Designing a minibinder against a Methanothrix PIN-like protein

A leucine on a surface helix lies at the centre of the site considered here, flanked by aromatic and charged side chains. It belongs to the target, a DUF5615 family PIN-like protein from Methanothrix. All structures and binding effects described below are computed, and none has been measured.

Target sequence: MRLLADENVPIKAIELLRKMGYDVLSISESTPQACDRDIMMLAEREGRILLTFDKDFGELAFNSITKPSCGIILFRIPLRSADYIALFIAGIIESGCDWPGNFAVVEPGRIRLRKL

Starting minibinder, 94 residues: MIKEKIKKAKEEFDKLKSKIADENKIMYNFIRSQFIRLLKGENYDKKFHITAVEFIMEQIEILENLVVDDEEVKKFLEKLKKDLEKIKKEKEKQ

The two are predicted to dock like this:
């Protein structure tokens, strides 16, 4: 599974995901000034599931003429510590949901999928 | 020793699988995966290990609130939270 972490995903989460064996591209490590449109195009081009805290990706994805085929996961969780966020993201990725073709909203105790 | 206590707590949690309604299976499996990762975390530093135990306790509380009509399951989850609190305190003293 190939992932793209937007700028707000803590390095601790990226490190944990990589240690679990996932191929993670980090915007903060590669192109930290990329706009949301560029980030989404990169995820689509490389077949990566986008991990984000920015709800604006939903509007961008659903308003696109060509709907993205990659998955987008919007985390709406308490932004406590980097450790907390890392544990949450890792558990969601391990959950085995079918992310491609879906816009997912993840909240404590709830995952909502909307087909793109 | 702490690892064995966590393993026992996971084994107790595993016994709930057949009692969890389908609508709550995602949350149940999310918690179970956290136990598995914690048990596999060979090089977790002390702080991260404690946070992982606390995280499991919080997710169990969320599940407890989702199973409001099942008093037997709620009591089981409450006991499990108490066991994890003891494990957390033991880890804090290492």
């Amino acid at each position: 599974m190939r992932l793209l972490a937007d700028e707000n995903v803590p390095i601790k989460a990226i490190e944990l995901l990589r240690k679990m064996g996932y191929d993670v591209l980090s915007i903060s490590e590669s192109t930290p000034q990329a706009c949301d449109r560029d980030i989404m195009m990169l995820a689509e081009r490389e077949g990566r599931i986008l991990l984000t805290f920015d709800k604006d990706f939903g509007e961008l994805a659903f308003n696109s003429i060509t709907k993205p085929s990659c998955g987008i996961i919007l985390f709406r969780i308490p932004l406590r510590s980097a450790d907390y966020i890392a544990l949450f993201i890792a558990g969601i990725i391990e959950s085995g949901c079918d992310w491609p073709g879906n816009f997912a909203v993840v909240e404590p105790g709830r995952i909502r999928l909307r087909k793109l | 020793m702490i690892k064995e206590k966590i393993k026992k707590a996971k084994e107790e949690f595993d016994k709930l699988k057949s009692k969890i309604a389908d609508e709550n299976k995602i949350m149940y499996n999310f918690i179970r995966s956290q136990f598995i990762r914690l048990l596999k975390g060979e090089n977790y530093d002390k702080k991260f290990h404690i946070t992982a135990v606390e995280f499991i306790m919080e997710q169990i509380e969320i599940l407890e609130n989702l199973v409001v009509d099942d008093e037997e399951v709620k009591k089981f989850l409450e006991k499990l939270k108490k066991d994890l609190e003891k494990i957390k305190k033991e880890k804090e003293k290492q």

That leucine, Leu87, meets Phe48, Ala52 and Phe55 of the binder's third helix. From the binder's second helix, Gln34 hydrogen-bonds to its backbone, and Phe30 covers target Phe88, Gly91 and Ile92. Salt bridges join binder Arg37 to target Glu94 and binder Glu58 to target Arg80. Each round mutates the parent sequence, the best design so far, and is judged against it.

Round 1 makes I26P in the second helix, and predicted affinity rises. The isoleucine only grazes target Ile111, and the proline has no lasting contact. Binder Thr51 and Glu58 gain contacts with target Tyr84, while Phe30 leaves target Phe88 and Gln34 loses its hydrogen bond, so the benefit may be indirect. The mutation is carried forward.

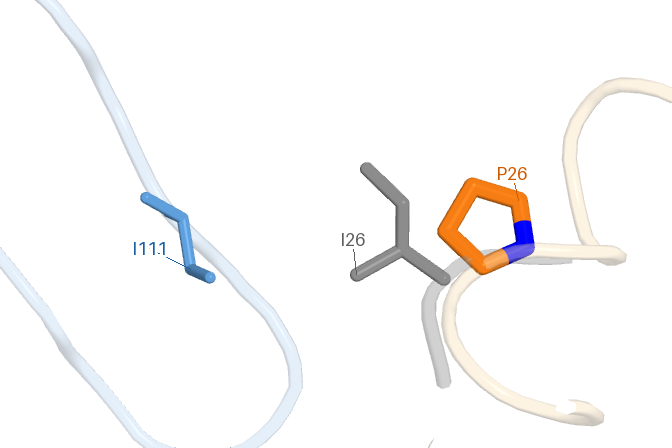
I26P beside target Ile111, with the old side chain gray, the new one orange and the target blue. Only one of the repeated predictions is pictured each time, with dashes for its possible hydrogen bonds; only those that persist from model to model count as bonds in the text.

Round 2 tries E72K in the fourth helix, and predicted binding is essentially unchanged. Neither side chain engages the target, and a new salt bridge from binder Lys47 to target Asp83 brings no evident benefit. The parent sequence stays.

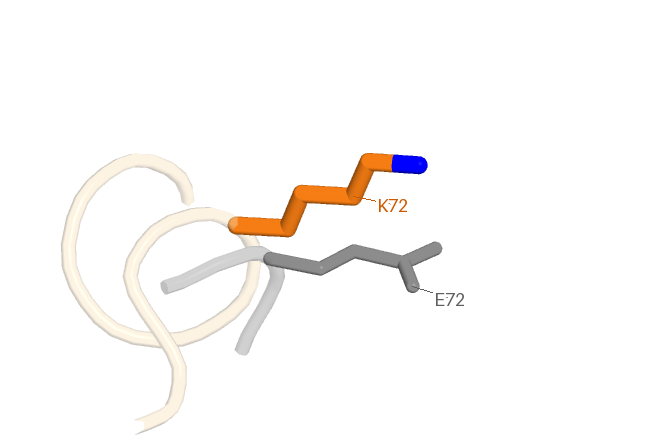
E72K, with no target residue near enough to draw.

With F55Y in round 3, predicted affinity falls sharply. Both rings lie against target Tyr84, Leu87 and Phe88, so the contact partners do not explain the loss. The added hydroxyl may be costly to bury in this largely nonpolar patch. Phe55 is kept.

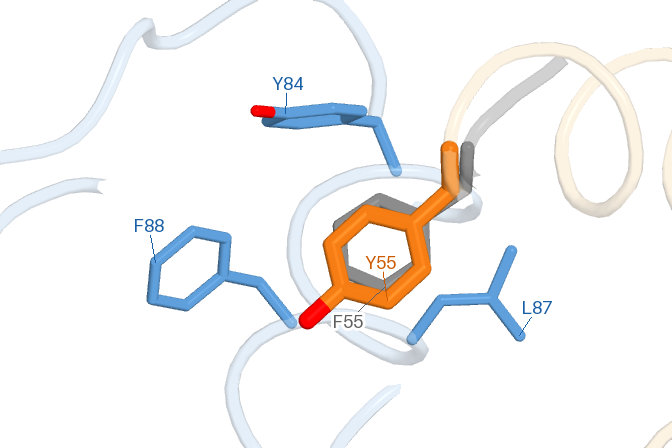
F55Y with target Tyr84, Leu87 and Phe88.

Round 4 introduces A52S, and the modelled interface deteriorates severely. Alanine's methyl group rests on target Leu87, whereas the serine variant cannot be placed reliably. A hydroxyl probably suits this close hydrophobic contact poorly, and Ala52 remains.

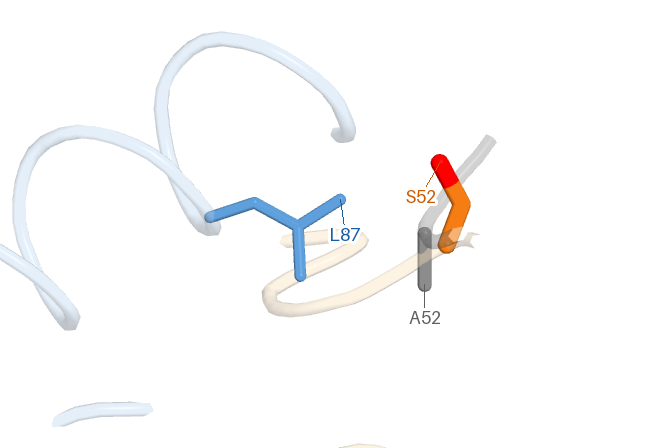
A52S near target Leu87, with the variant laid onto the earlier design's pose.

Round 5 combines R37N/F48Y/E58Q, and predicted binding is greatly reduced. In the parent sequence, Arg37 and Glu58 form salt bridges and Phe48 lies over target Asp83 and Leu87. The variant has no dependable bound structure and is dropped, with no single mutation identifiable as the cause.

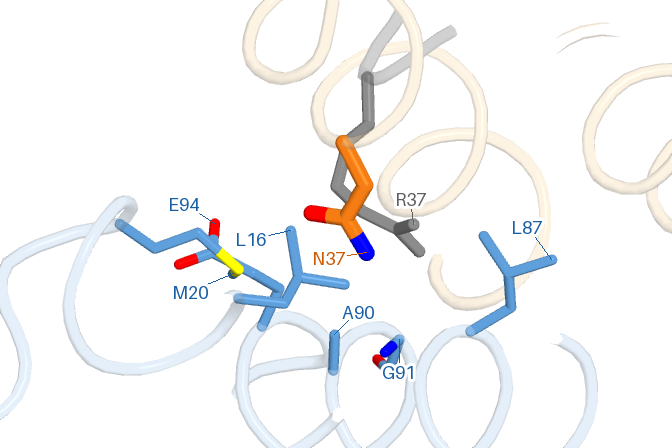
R37N with target residues including Ala90 and Glu94.

In round 6, E58R makes the modelled interaction much weaker. The glutamate pairs with target Arg80 and hydrogen-bonds to target Tyr84. An arginine here would plausibly repel Arg80, although the variant's position is too uncertain to show this. It is discarded.

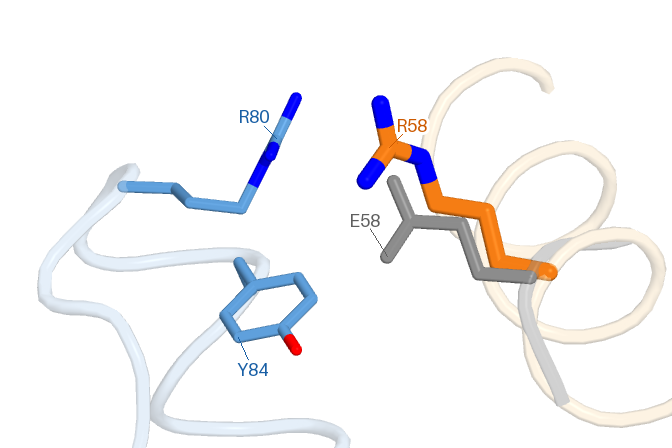
E58R with target Arg80 and Tyr84.

Round 7 tests Q59A in the third helix, and predicted affinity decreases steeply. The glutamine merely brushes target Phe88, yet with alanine no convincing complex emerges. So slight a contact does not account for the result. Gln59 stays.

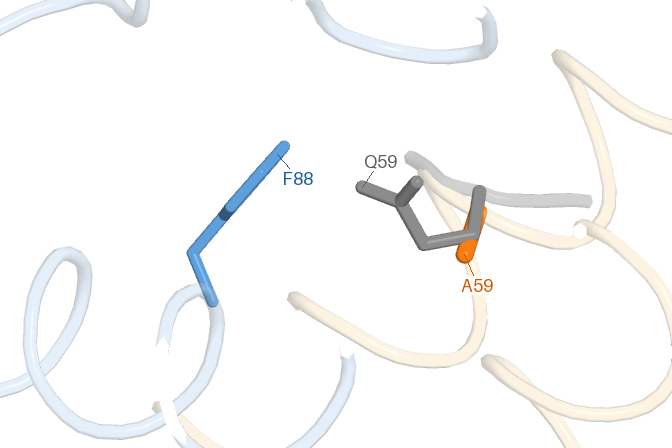
Q59A beside target Phe88.

F30K follows in round 8, and the modelled interface deteriorates badly. Phenylalanine covers target Gly91 and Ile92, while lysine only skims target Ile92, Ser95 and Ile111. A charged side chain appears to be a poor cover for this nonpolar surface, and the mutation is rejected.

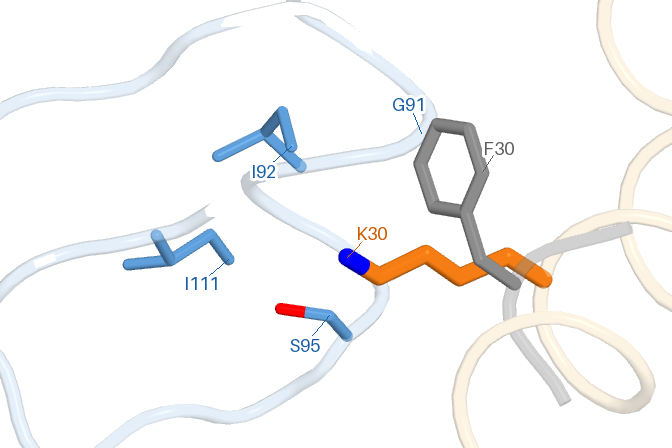
F30K with target Gly91, Ile92, Ser95 and Ile111.

Round 9 makes S33D/F48A/I62V, and predicted affinity falls. Binder Asp33 brings a negative charge close to target Glu94, and binder positions 48, 51 and 52 all lose their hold on target Leu87. Val62 preserves the isoleucine's contact with target Pro108. Repulsion and lost packing could both contribute, and the set is dropped.

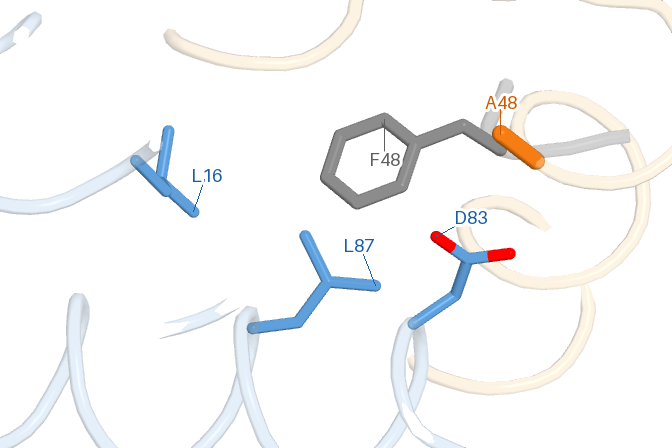
F48A with target Leu16, Asp83 and Leu87.

In round 10, E58N leaves predicted binding about the same. Asparagine hardly reaches target Arg80 or Tyr84, giving up both the salt bridge and the hydrogen bond. These therefore seem dispensable when a small polar residue takes the glutamate's place. The parent sequence keeps Glu58.

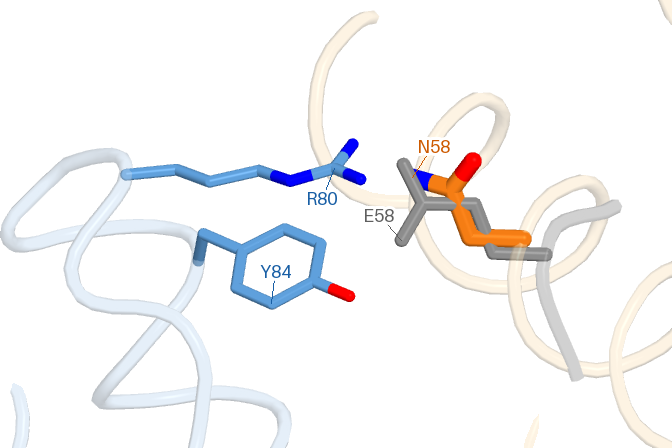
E58N with target Arg80 and Tyr84.

Round 11 applies R37A/F48L/F55E, and the modelled interaction gets far weaker. The set removes the binder's salt bridge to target Glu94 and its aromatic rings over target Leu87, and no trustworthy arrangement remains. A carboxylate facing the hydrophobic patch is a likely burden, though its effect is not isolated. None of the mutations is kept.

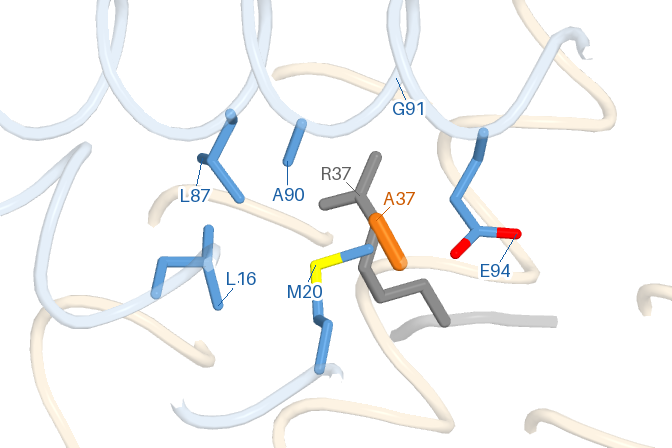
R37A with target residues including Leu87, Ala90 and Glu94.

With R37A/E58Q/I62Q in round 12, predicted binding is strongly reduced. Binder Ala37 touches target Met20 and Ala90 but cannot form a salt bridge. On the binder's third helix, Gln58 and Gln62 make no sustained contact and Thr51 also comes away. That helix appears to loosen, and the combination is set aside.

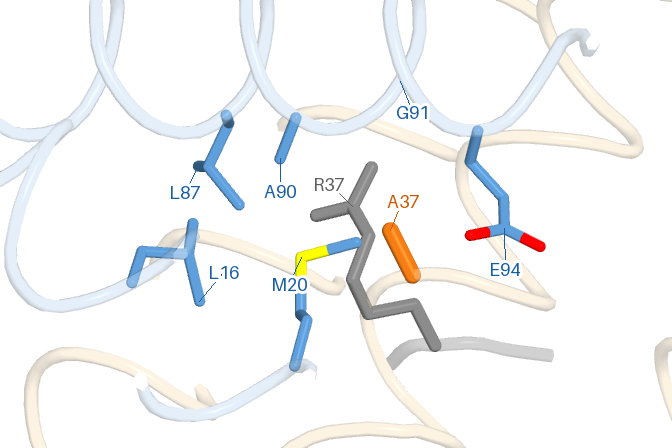
R37A with target residues including Met20, Ala90 and Glu94.

Round 13 makes F30M, and the modelled interface improves. Methionine retains the contacts with target Gly91 and Ile92 and also reaches Phe88. Binder Pro26 now meets target Cys97, and binder Asn29 hydrogen-bonds to the backbone of target Ser95, although some third-helix contacts with target Asp83 and Tyr84 lapse. A flexible side chain that, unlike lysine, is nonpolar may let the second helix settle better. This variant becomes the parent sequence.

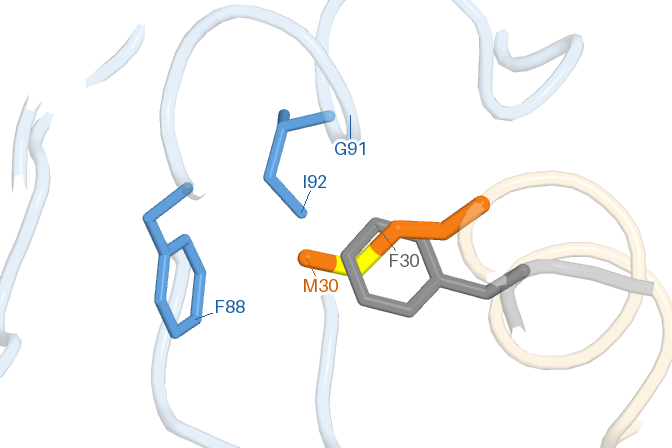
F30M with target Phe88, Gly91 and Ile92.

After Q59H in round 14, predicted affinity holds roughly steady. Histidine sits more fully against target Phe88 than glutamine does, and binder Glu58 regains its bond to target Tyr84, but binder Arg37 loses its salt bridge. With no net gain, Gln59 is retained.

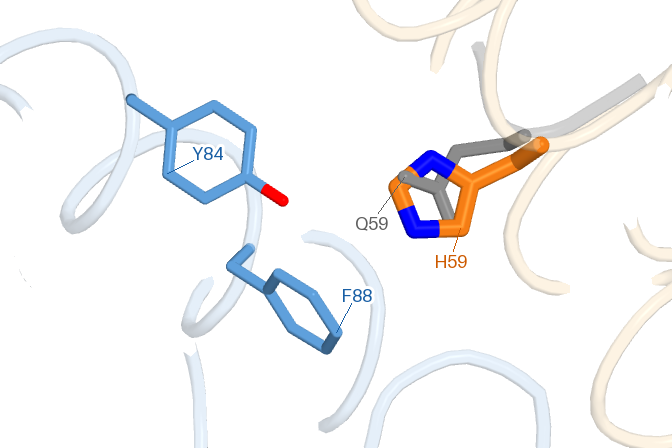
Q59H with target Tyr84 and Phe88.

Round 15 tries E58L, and predicted affinity decreases greatly. The salt bridge to target Arg80 gives way to a glancing touch. Since asparagine is tolerated in the earlier parent sequence, the trouble may be a hydrophobic group beside a charged one more than the missing ion pair. Glu58 stays.

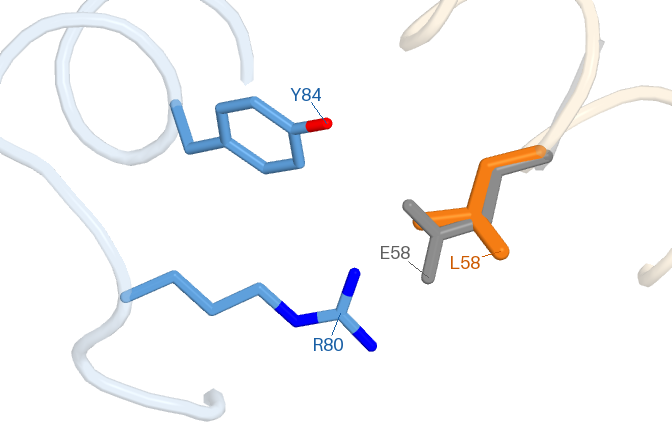
E58L with target Arg80 and Tyr84.

In round 16, R37Q leaves predicted binding effectively unchanged. Glutamine keeps the contact with target Met20 but gives up Ala90 and the salt bridge to Glu94, suggesting that a positive charge here is optional. Arg37 remains in the parent sequence.

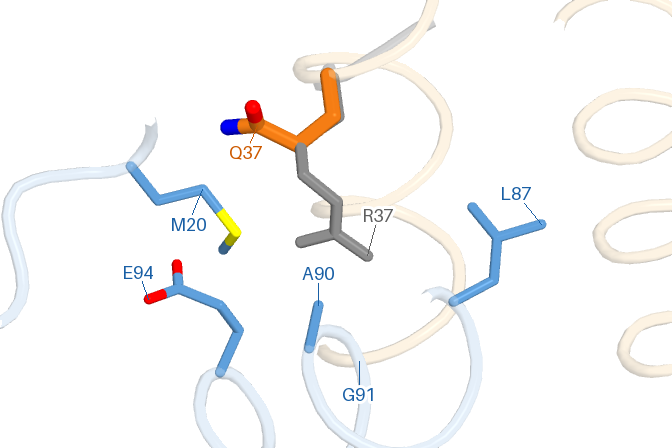
R37Q with target residues including Met20, Ala90 and Glu94.

Round 17 introduces I62L, and the modelled interaction is about as strong as before. Leucine lies on target Pro108, as isoleucine does, and adds Gly109, while binder Phe48 parts from target Lys12. The two isomers seem to serve equally well, and Ile62 is kept.

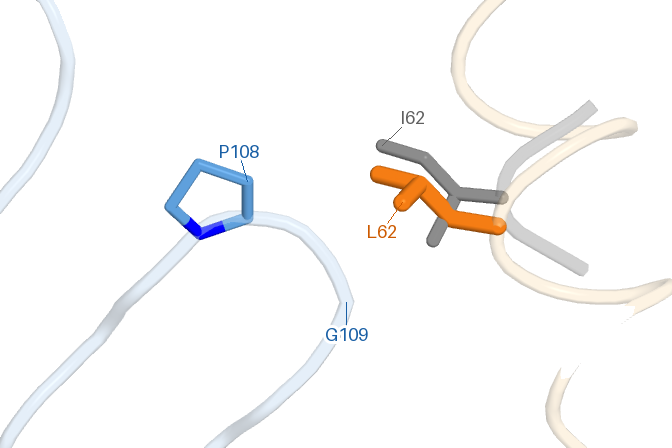
I62L with target Pro108 and Gly109.

Round 18 combines M27Q/Q34N/N43G, and predicted affinity increases. Binder position 27 remains at the fringe of target Gly109, the shorter Asn34 preserves the hydrogen bond to the backbone of target Leu87, and Gly43, in a binder loop, comes just within reach of target Lys19. Binder Ser33 gains a hydrogen bond to target Glu94 and binder Leu66 meets Gly109, while Met30 slips off target Phe88. The gain cannot be assigned to any one mutation, and all three are carried forward.

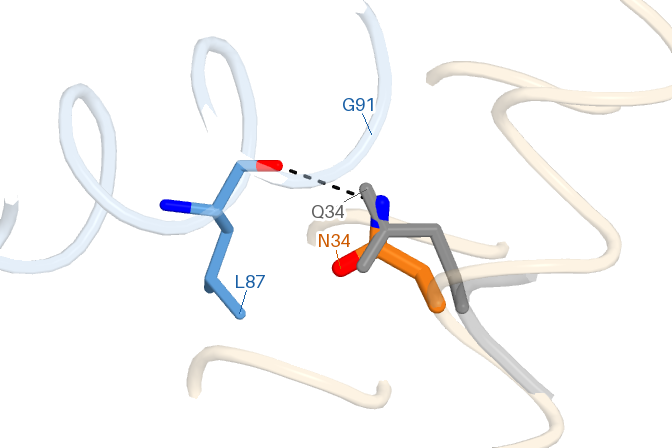
Q34N with target Leu87 and Gly91.

With S33K in round 19, the modelled interaction gets much weaker. Serine's hydrogen bond to target Glu94 is replaced by simple packing, with no salt bridge despite the opposite charges, and binder Asn34 loses its backbone bond. The long lysine probably crowds a closely fitted spot, and Ser33 is retained.

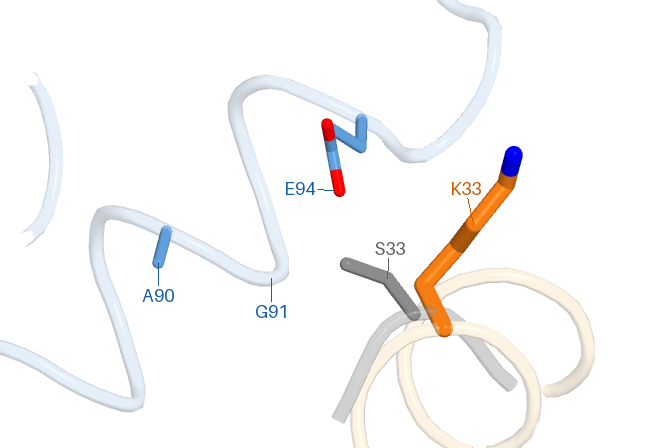
S33K with target Ala90, Gly91 and Glu94.

The best design is that of round 18, which carries I26P/M27Q/F30M/Q34N/N43G. Its predicted binding is greatly improved over the start, and its interface is modelled with confidence.

Final sequence: MIKEKIKKAKEEFDKLKSKIADENKPQYNMIRSNFIRLLKGEGYDKKFHITAVEFIMEQIEILENLVVDDEEVKKFLEKLKKDLEKIKKEKEKQ

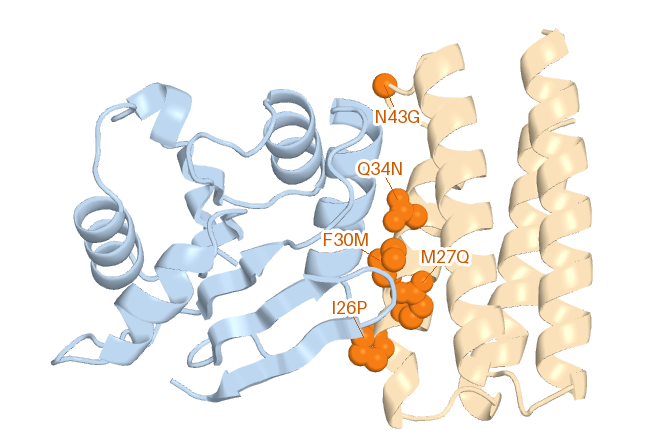
The final complex, with the target pale blue, the binder pale orange and side chains that differ from the start as orange spheres.

For this target, the predictions favor a nonpolar cover for Leu87 and its neighbours, supplied by binder Phe48, Ala52 and Phe55, with no added hydroxyl at 52 or 55. Over target Gly91 and Ile92, they prefer methionine to phenylalanine at binder position 30 and strongly disfavor lysine. Binder Pro26 against target Cys97, isoleucine or leucine at 62 against target Pro108, and Leu66 against target Gly109 extend this surface.

Around it, the favored design uses short polar side chains: Asn29 and Asn34 bond to the target's backbone, and Ser33 to its Glu94. The salt bridges appear individually replaceable, since binder position 37 accepts glutamine and 58 accepts asparagine. Position 59 takes glutamine or histidine. The predictions argue against lysine at 33, arginine or leucine at 58, and alanine at 59.